# Interface mutations in a minibinder against a gammaproteobacterial carrier domain

A loop proline sits beside a hydrophobic helical surface on the target, a carrier domain-containing protein from Gammaproteobacteria, with acidic side chains around the patch. The starting design, a 92-residue minibinder, covered this site with three helices.

Target sequence: MSTVFTIIQQALREVMENDTLEIDENTDFDNDLDLDSVMFVQFLLTLEDKIDGLLFDPDQINMDAFTTVASLIGWLEANVLEVRHVS

Starting design: SAEVMRAGAEGFRVILTAVRAASEEGKRELLEARAEVKREMRERGENEEEDEEIEGESEEERRERRRKRKWMRMMRELAEMGKHIARLLANQ

The predicted pose of the binder on its target:
């Protein structure tokens, strides 16, 4: 289980106020988690707090990256963390 | 549409900037703005979109189409929320 996966689960638990939330890589952000606009913003900010050096760029955020947990992990590793060399 | 996506990204930028700068108070304002926008959109019927069935569509294709509509709705909400927050910040 990747460190990014664990961070995503923790962030979702905090935003959704559900300490027992269970997810997997196939979990769908819209259909399985029912995130609304505020929860989505709070989720991104929570990820920024948990991952040093992460700062989301509104112009780079897109639907494909936020399809499933797996797609978000791949997007973060390829477009944000990899570019920043994870510090 | 492209216009909706652009407006949503703009709203998103306004929201992130405000919440990052105003920490806890910004989060409270965000919740209030969402409540106002969601009420206004319901009054205009913008959140009452019909799910058209497409003959021959797989369950995966229907889920993807539904996901796209939810994403567009969220982008519209963010655009409107950005406008409300921008007005609040202009009054400071």
């Amino acid at each position: 289980m990747s460190t990014v996966f664990t961070i995503i689960q923790q962030a979702l638990r905090e935003v959704m106020e559900n300490d027992t939330l269970e997810i997997d890589e196939n979990t769908d952000f819209d259909n399985d988690l029912d995130l609304d606009s505020v929860m989505f913003v709070q989720f991104l900010l929570t990820l920024e707090d948990k991952i040093d050096g992460l700062l989301f760029d509104p112009d780079q955020i897109n639907m494909d990256a936020f399809t499933t947990v797996a797609s978000l992990i791949g997007w973060l590793e390829a477009n944000v963390l990899e570019v920043r060399h994870v510090s | 549409s492209a216009e909706v996506m652009r407006a949503g990204a703009e709203g998103f930028r306004v929201i992130l900037t405000a919440v990052r700068a105003a920490s806890e108070e910004g989060k409270r304002e965000l919740l209030e703005a969402r409540a106002e926008v969601k009420r206004e959109m319901r009054e205009r019927g913008e959140n009452e979109e019909e799910d058209e069935e497409i003959e021959g569509e797989s369950e995966e294709e229907r889920r993807e189409r539904r996901r796209k509509r939810k994403w567009m709705r969220m982008m519209r909400e963010l655009a409107e929320m950005g406008k409300h927050i921008a007005r609040l910040l202009a009054n400071q």

All structures and binding outcomes described here were predicted computationally, and none was measured. Each candidate carried mutations in the binder and was compared with the reference, the best design up to that point.

## 1. L31V

L31V, in helix 2, ranked about level with the starting design and was not kept. Leucine had rested against target V38, whereas the shorter valine only grazed it, suggesting that close packing here contributed little.

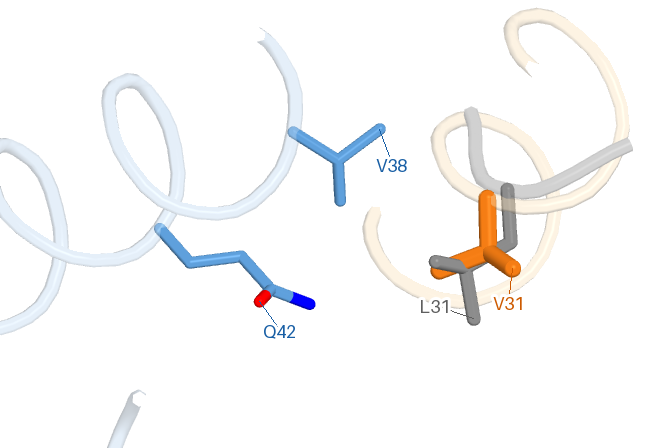
L31V beside target V38 and Q42, with the old side chain in gray, the new one in orange and target residues in blue. Only one of the repeated predictions is pictured each time, with dashes for its possible hydrogen bonds; some don't hold up in repeat predictions, and the text doesn't count them.

## 2. R20L

The helix 1 mutation R20L was predicted to bind far worse and was discarded. Arginine had formed a salt bridge with target E48, packed against target L55 and hydrogen-bonded to the backbone of target F56. A leucine side chain can make neither polar interaction, which probably explained the decline, although the candidate could not be placed reliably on the target.

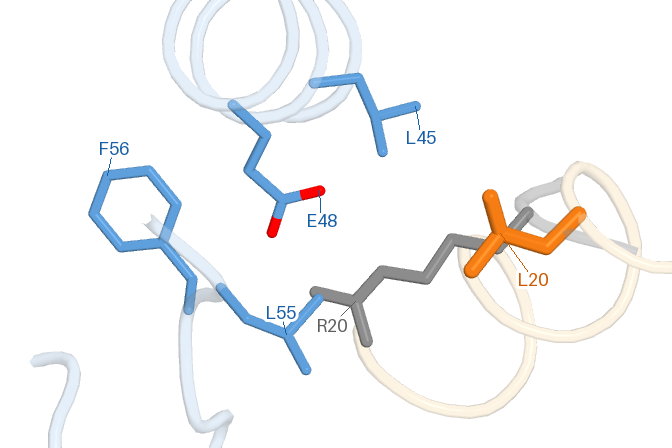
R20L laid onto the reference pose, with target L45, E48, L55 and F56.

## 3. R13E, L16V, E64V and L78A

Combining R13E and L16V in helix 1 with E64V and L78A in helix 3 left predicted affinity about the same, and the reference stood. Binder E13 still lay against target P58, but the salt bridge to target D59 became a close approach of like charges. Binder V16 kept target L45 and exchanged P58 for V41.

In helix 3, V64 lost a marginal contact with target M63, and A78 scarcely reached target S37. Elsewhere, binder K38 gained target D36, while binder L30 lost target V38 and V41. These shifts may have been minor or may have offset one another.

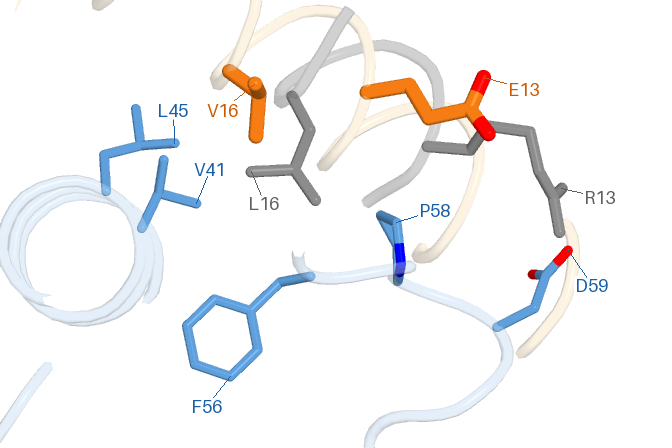
L16V and R13E with target V41, L45, F56, P58 and D59.

## 4. R13Y

R13Y came out behind in the prediction and was dropped. Arginine had contacted target P58 and paired with target D59, but the tyrosine candidate had no dependable pose. Because the combination containing E13 had tolerated losing that salt bridge, a poor fit of the bulky ring was a plausible, if uncertain, cause.

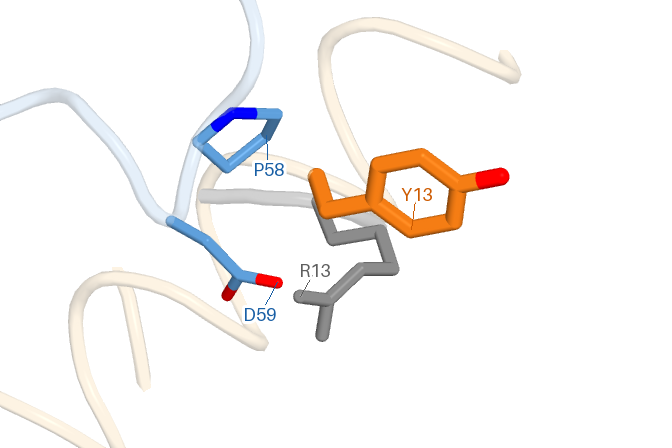
R13Y next to target P58 and D59.

## 5. F12L

Predicted affinity increased with F12L in helix 1, and this candidate became the reference. Phenylalanine had spanned target F40, V41, L44, P58 and I61, of which leucine retained only L44 and P58. The contacts alone did not explain the gain, though a smaller, flexible side chain may have settled into the hydrophobic patch with less strain.

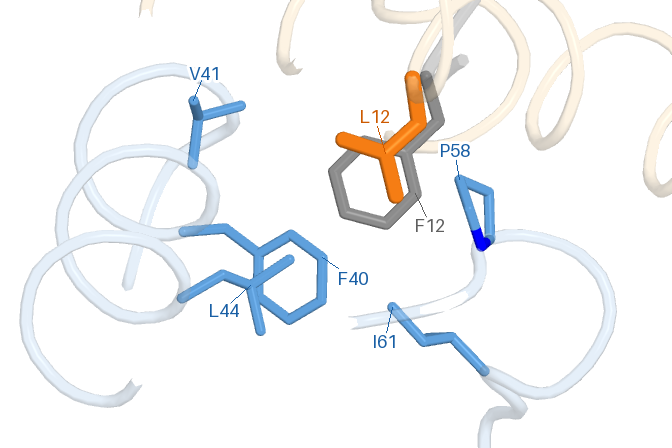
F12L among target F40, V41, L44, P58 and I61.

## 6. K68E

The charge reversal K68E, in helix 3, made no appreciable difference to the ranking and was not retained. Glutamate lay against target M63 as lysine had, and neighboring binder R67 picked up a contact with target D30. The methionine contact probably depended on the carbon stem of the side chain more than on its charge.

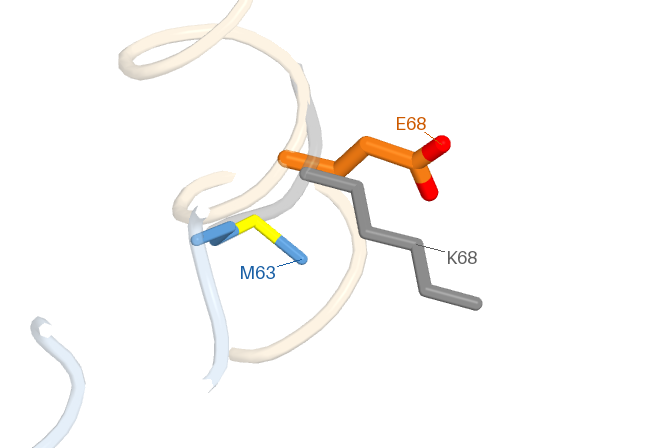
K68E alongside target M63.

## 7. K68L

K68L was predicted to bind about as well as the reference, so lysine stayed. Leucine also leaned on target M63. Positive, negative and nonpolar side chains had thus all made this contact, with no evident preference among them.

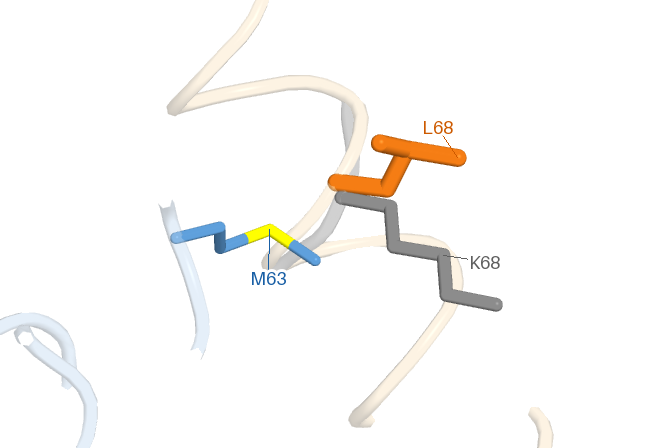
K68L alongside target M63.

## 8. L12F, R34G, K38L and K70R

The candidate carrying L12F, R34G, K38L and K70R ranked better and became the reference. Binder F12 regained target F40, V41 and I61. In helix 2, G34 gave up the salt bridge to target D36 and most of the contact with target V38, while L38 lay across target D36, S37 and V38, where lysine had made no stable contact. In helix 3, R70 preserved the salt bridge to target D30.

Among the surrounding shifts, binder L31 reached target Q42 and binder M81 reached target V38, as binder L30 withdrew from the target. The new packing by L38 may have helped, but no single mutation could be credited.

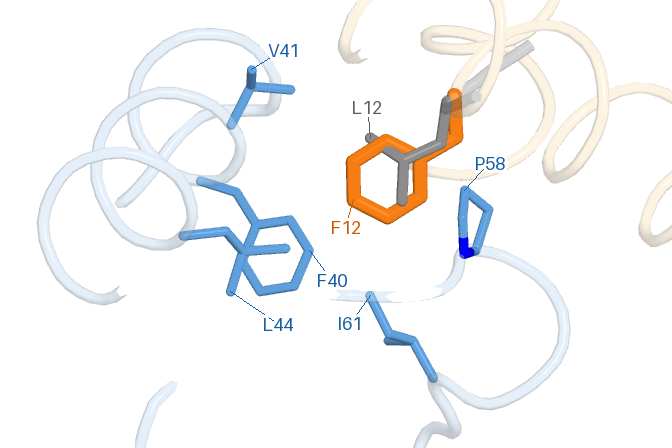
L12F among target F40, V41, L44, P58 and I61.

## 9. E77Y

With E77Y in helix 3, predicted affinity decreased sharply, and glutamate was kept. Its hydrogen bond to target S37 gave way to tyrosine packing against target S37 and V38. On helix 1, binder R13 also lost its contact with target P58 and a salt bridge to target D57. The large ring may have both removed a useful polar interaction and shifted the binder on the site.

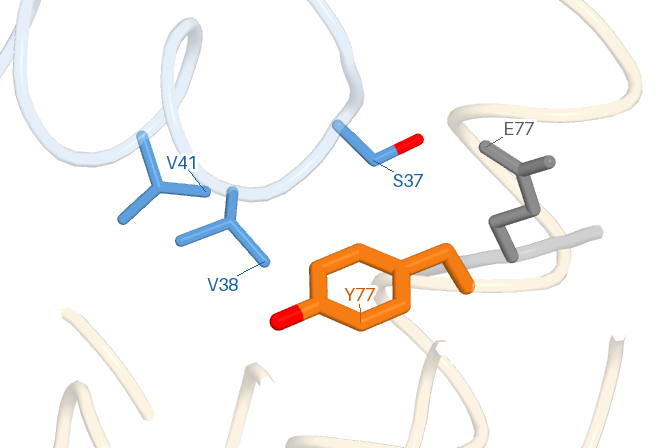
E77Y near target S37, V38 and V41.

## 10. R20K, L31Y, W71Q and E77N

Together, R20K, L31Y, W71Q and E77N ranked worse, and none was carried forward. Binder K20 maintained the salt bridge to target E48 and touched target L45, but lost target L55 and the hydrogen bond to the F56 backbone. In helix 3, W71 had covered target F40, I61, N62, M63 and F66, whereas glutamine reached only M63.

Binder Y31 preserved the contacts with target V38 and Q42, and binder N77 still hydrogen-bonded to target S37. The losses at positions 20 and 71 therefore seemed the likelier causes, although neither was isolated. Binder R67 also lost its hydrogen bond to the backbone of target M63.

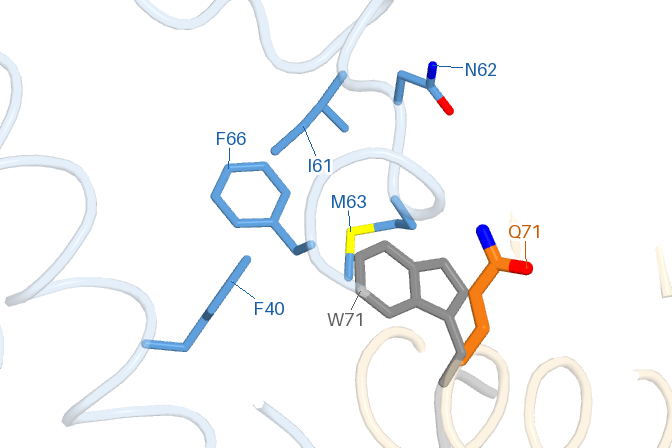
W71Q with target F40, I61, N62, M63 and F66.

## 11. M81I

M81I, in helix 3, came out roughly even in the prediction and was not adopted. Methionine had extended to target V38, which the shorter, branched isoleucine only brushed. This contact appeared to carry little weight.

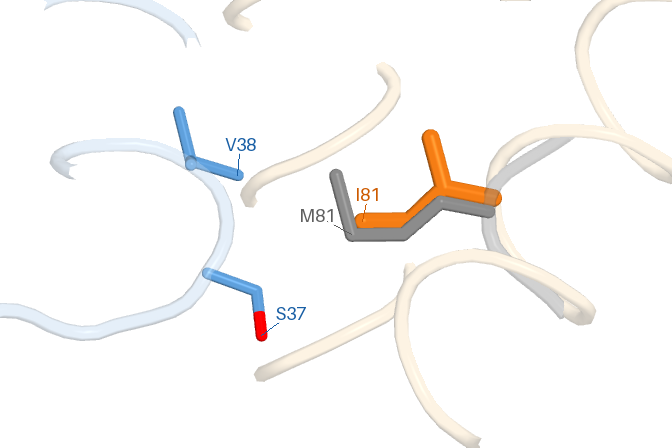
M81I beside target S37 and V38.

## 12. F12L

F12L, now made alongside G34, L38 and R70, came out ahead in the prediction and became the reference. Leucine again confined itself to target L44 and P58, leaving F40, V41 and I61. Binder A9 gained target P58 as binder L16 lost it, and binder L31 lost target V38.

Leucine had now outranked phenylalanine in two backgrounds. This suggested that candidate 8 owed its advantage to one or more of R34G, K38L and K70R, in spite of the return to phenylalanine.

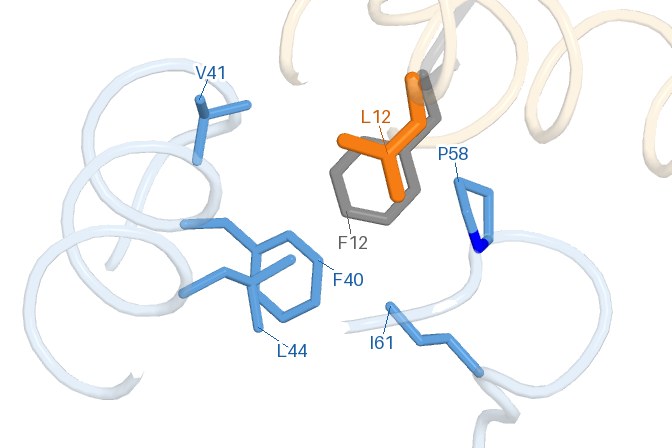
F12L surrounded by target F40, V41, L44, P58 and I61.

## 13. G34L

Predicted affinity was essentially unchanged by G34L, and glycine remained. Leucine generally suits a helix better than glycine does, but both made only glancing contact with target V38, so the larger side chain added little to the interface.

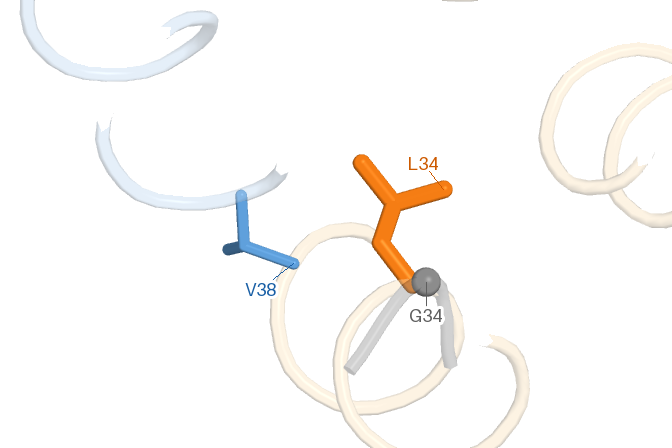
G34L near target V38.

## 14. E40R

E40R, in helix 2, ranked on a par with the reference and was set aside. Neither side chain made a lasting contact with the target, so the added positive charge apparently found no partner among the acidic residues of the site.

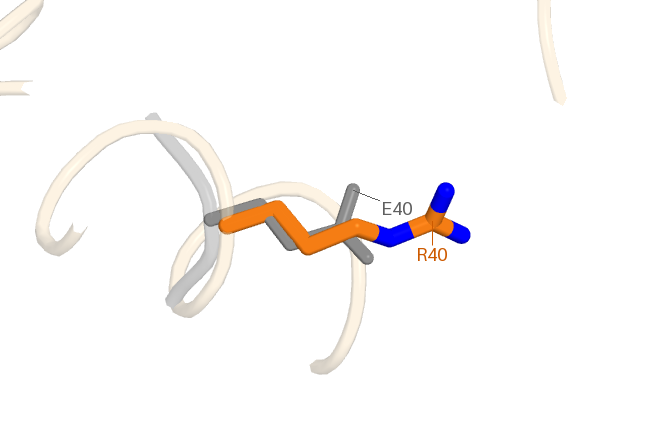
E40R, with no target residue close enough to be drawn.

## 15. A9V

The helix 1 mutation A9V was predicted to bind about equally well and was not kept. Alanine had touched target P58, and valine extended the contact to target D59. A nonpolar group probably gained little by lying against a charged loop residue.

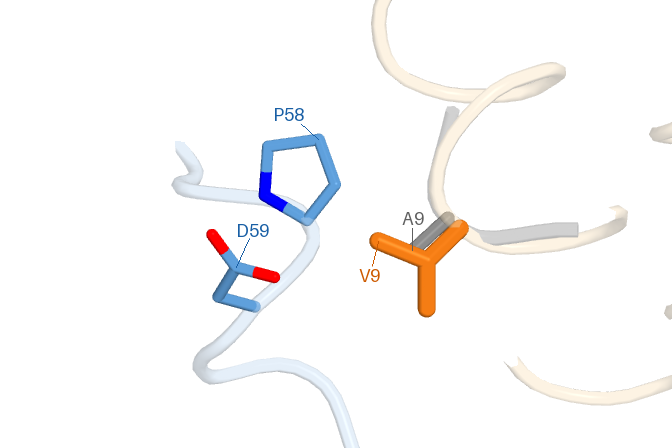
A9V next to target P58 and D59.

## 16. L16V

On its own, L16V left the ranking about where it was, and leucine stayed. Both side chains rested on target L45, and binder L31 regained target V38. As in candidate 3, the smaller aliphatic residue seemed sufficient here.

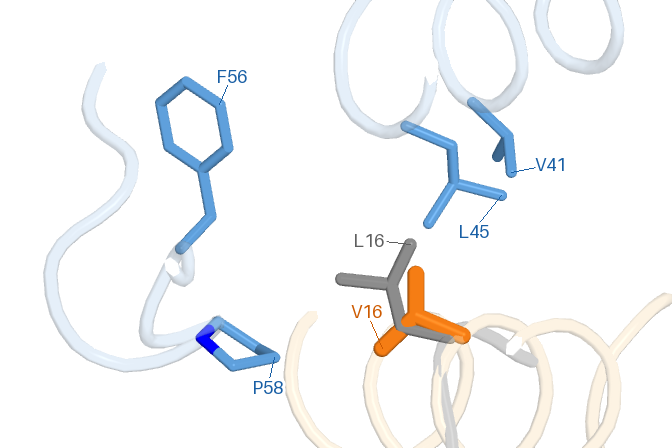
L16V with target V41, L45, F56 and P58.

## 17. L31I, E64R, R70K and M81I

The combination of L31I, E64R, R70K and M81I finished about level in the prediction and did not replace the reference. Binder I31 kept target Q42 and added V38, while binder R64 lost the faint contact that glutamate had made with target M63. Binder K70 drew back from target D30, and binder I81 merely skimmed target S37 and V38. These positions appeared tolerant, although small opposing effects could not be excluded.

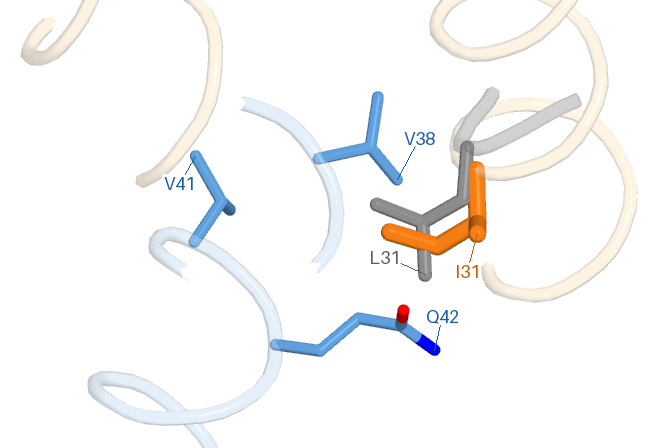
L31I beside target V38, V41 and Q42.

## Final design

Candidate 12 was the best design overall. It differed from the start by F12L, R34G, K38L and K70R, ranked far better than the start, and had a confidently predicted interface.

Final sequence: SAEVMRAGAEGLRVILTAVRAASEEGKRELLEAGAEVLREMRERGENEEEDEEIEGESEEERRERRRKRRWMRMMRELAEMGKHIARLLANQ

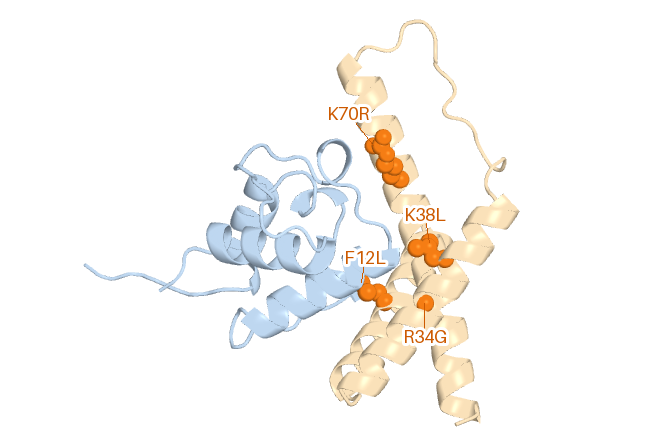
The whole final complex, with the target in pale blue, the binder in pale orange and side chains that differ from the start as orange spheres.

## What the predictions favored

On helix 1, the predictions favored leucine over phenylalanine at position 12, facing target L44 and P58, even though it touched less of the target. Binder I15, L16 and V19 continued this aliphatic surface over target V41 and L45. Arginine was preferred at position 20, where it engaged both target E48 and the F56 backbone. Binder R13 paired with target D59, though that salt bridge did not appear essential.

On helix 3, the best designs had a broad aromatic residue, W71, against the target loop from I61 to F66, and a hydrogen-bonding residue, E77, at target S37. Binder R67 and M74 also lay in the interface but were never varied. G34 and L38 on helix 2, near target D36 and V38, were favored as a group with R70.

Binder positions 9, 16, 31, 34, 40, 68 and 81 tolerated the single mutations tested, without predicted benefit. The predictions argued most strongly against leucine at position 20 and tyrosine at 77, and also against tyrosine at 13 and the combination that shortened both R20 and W71.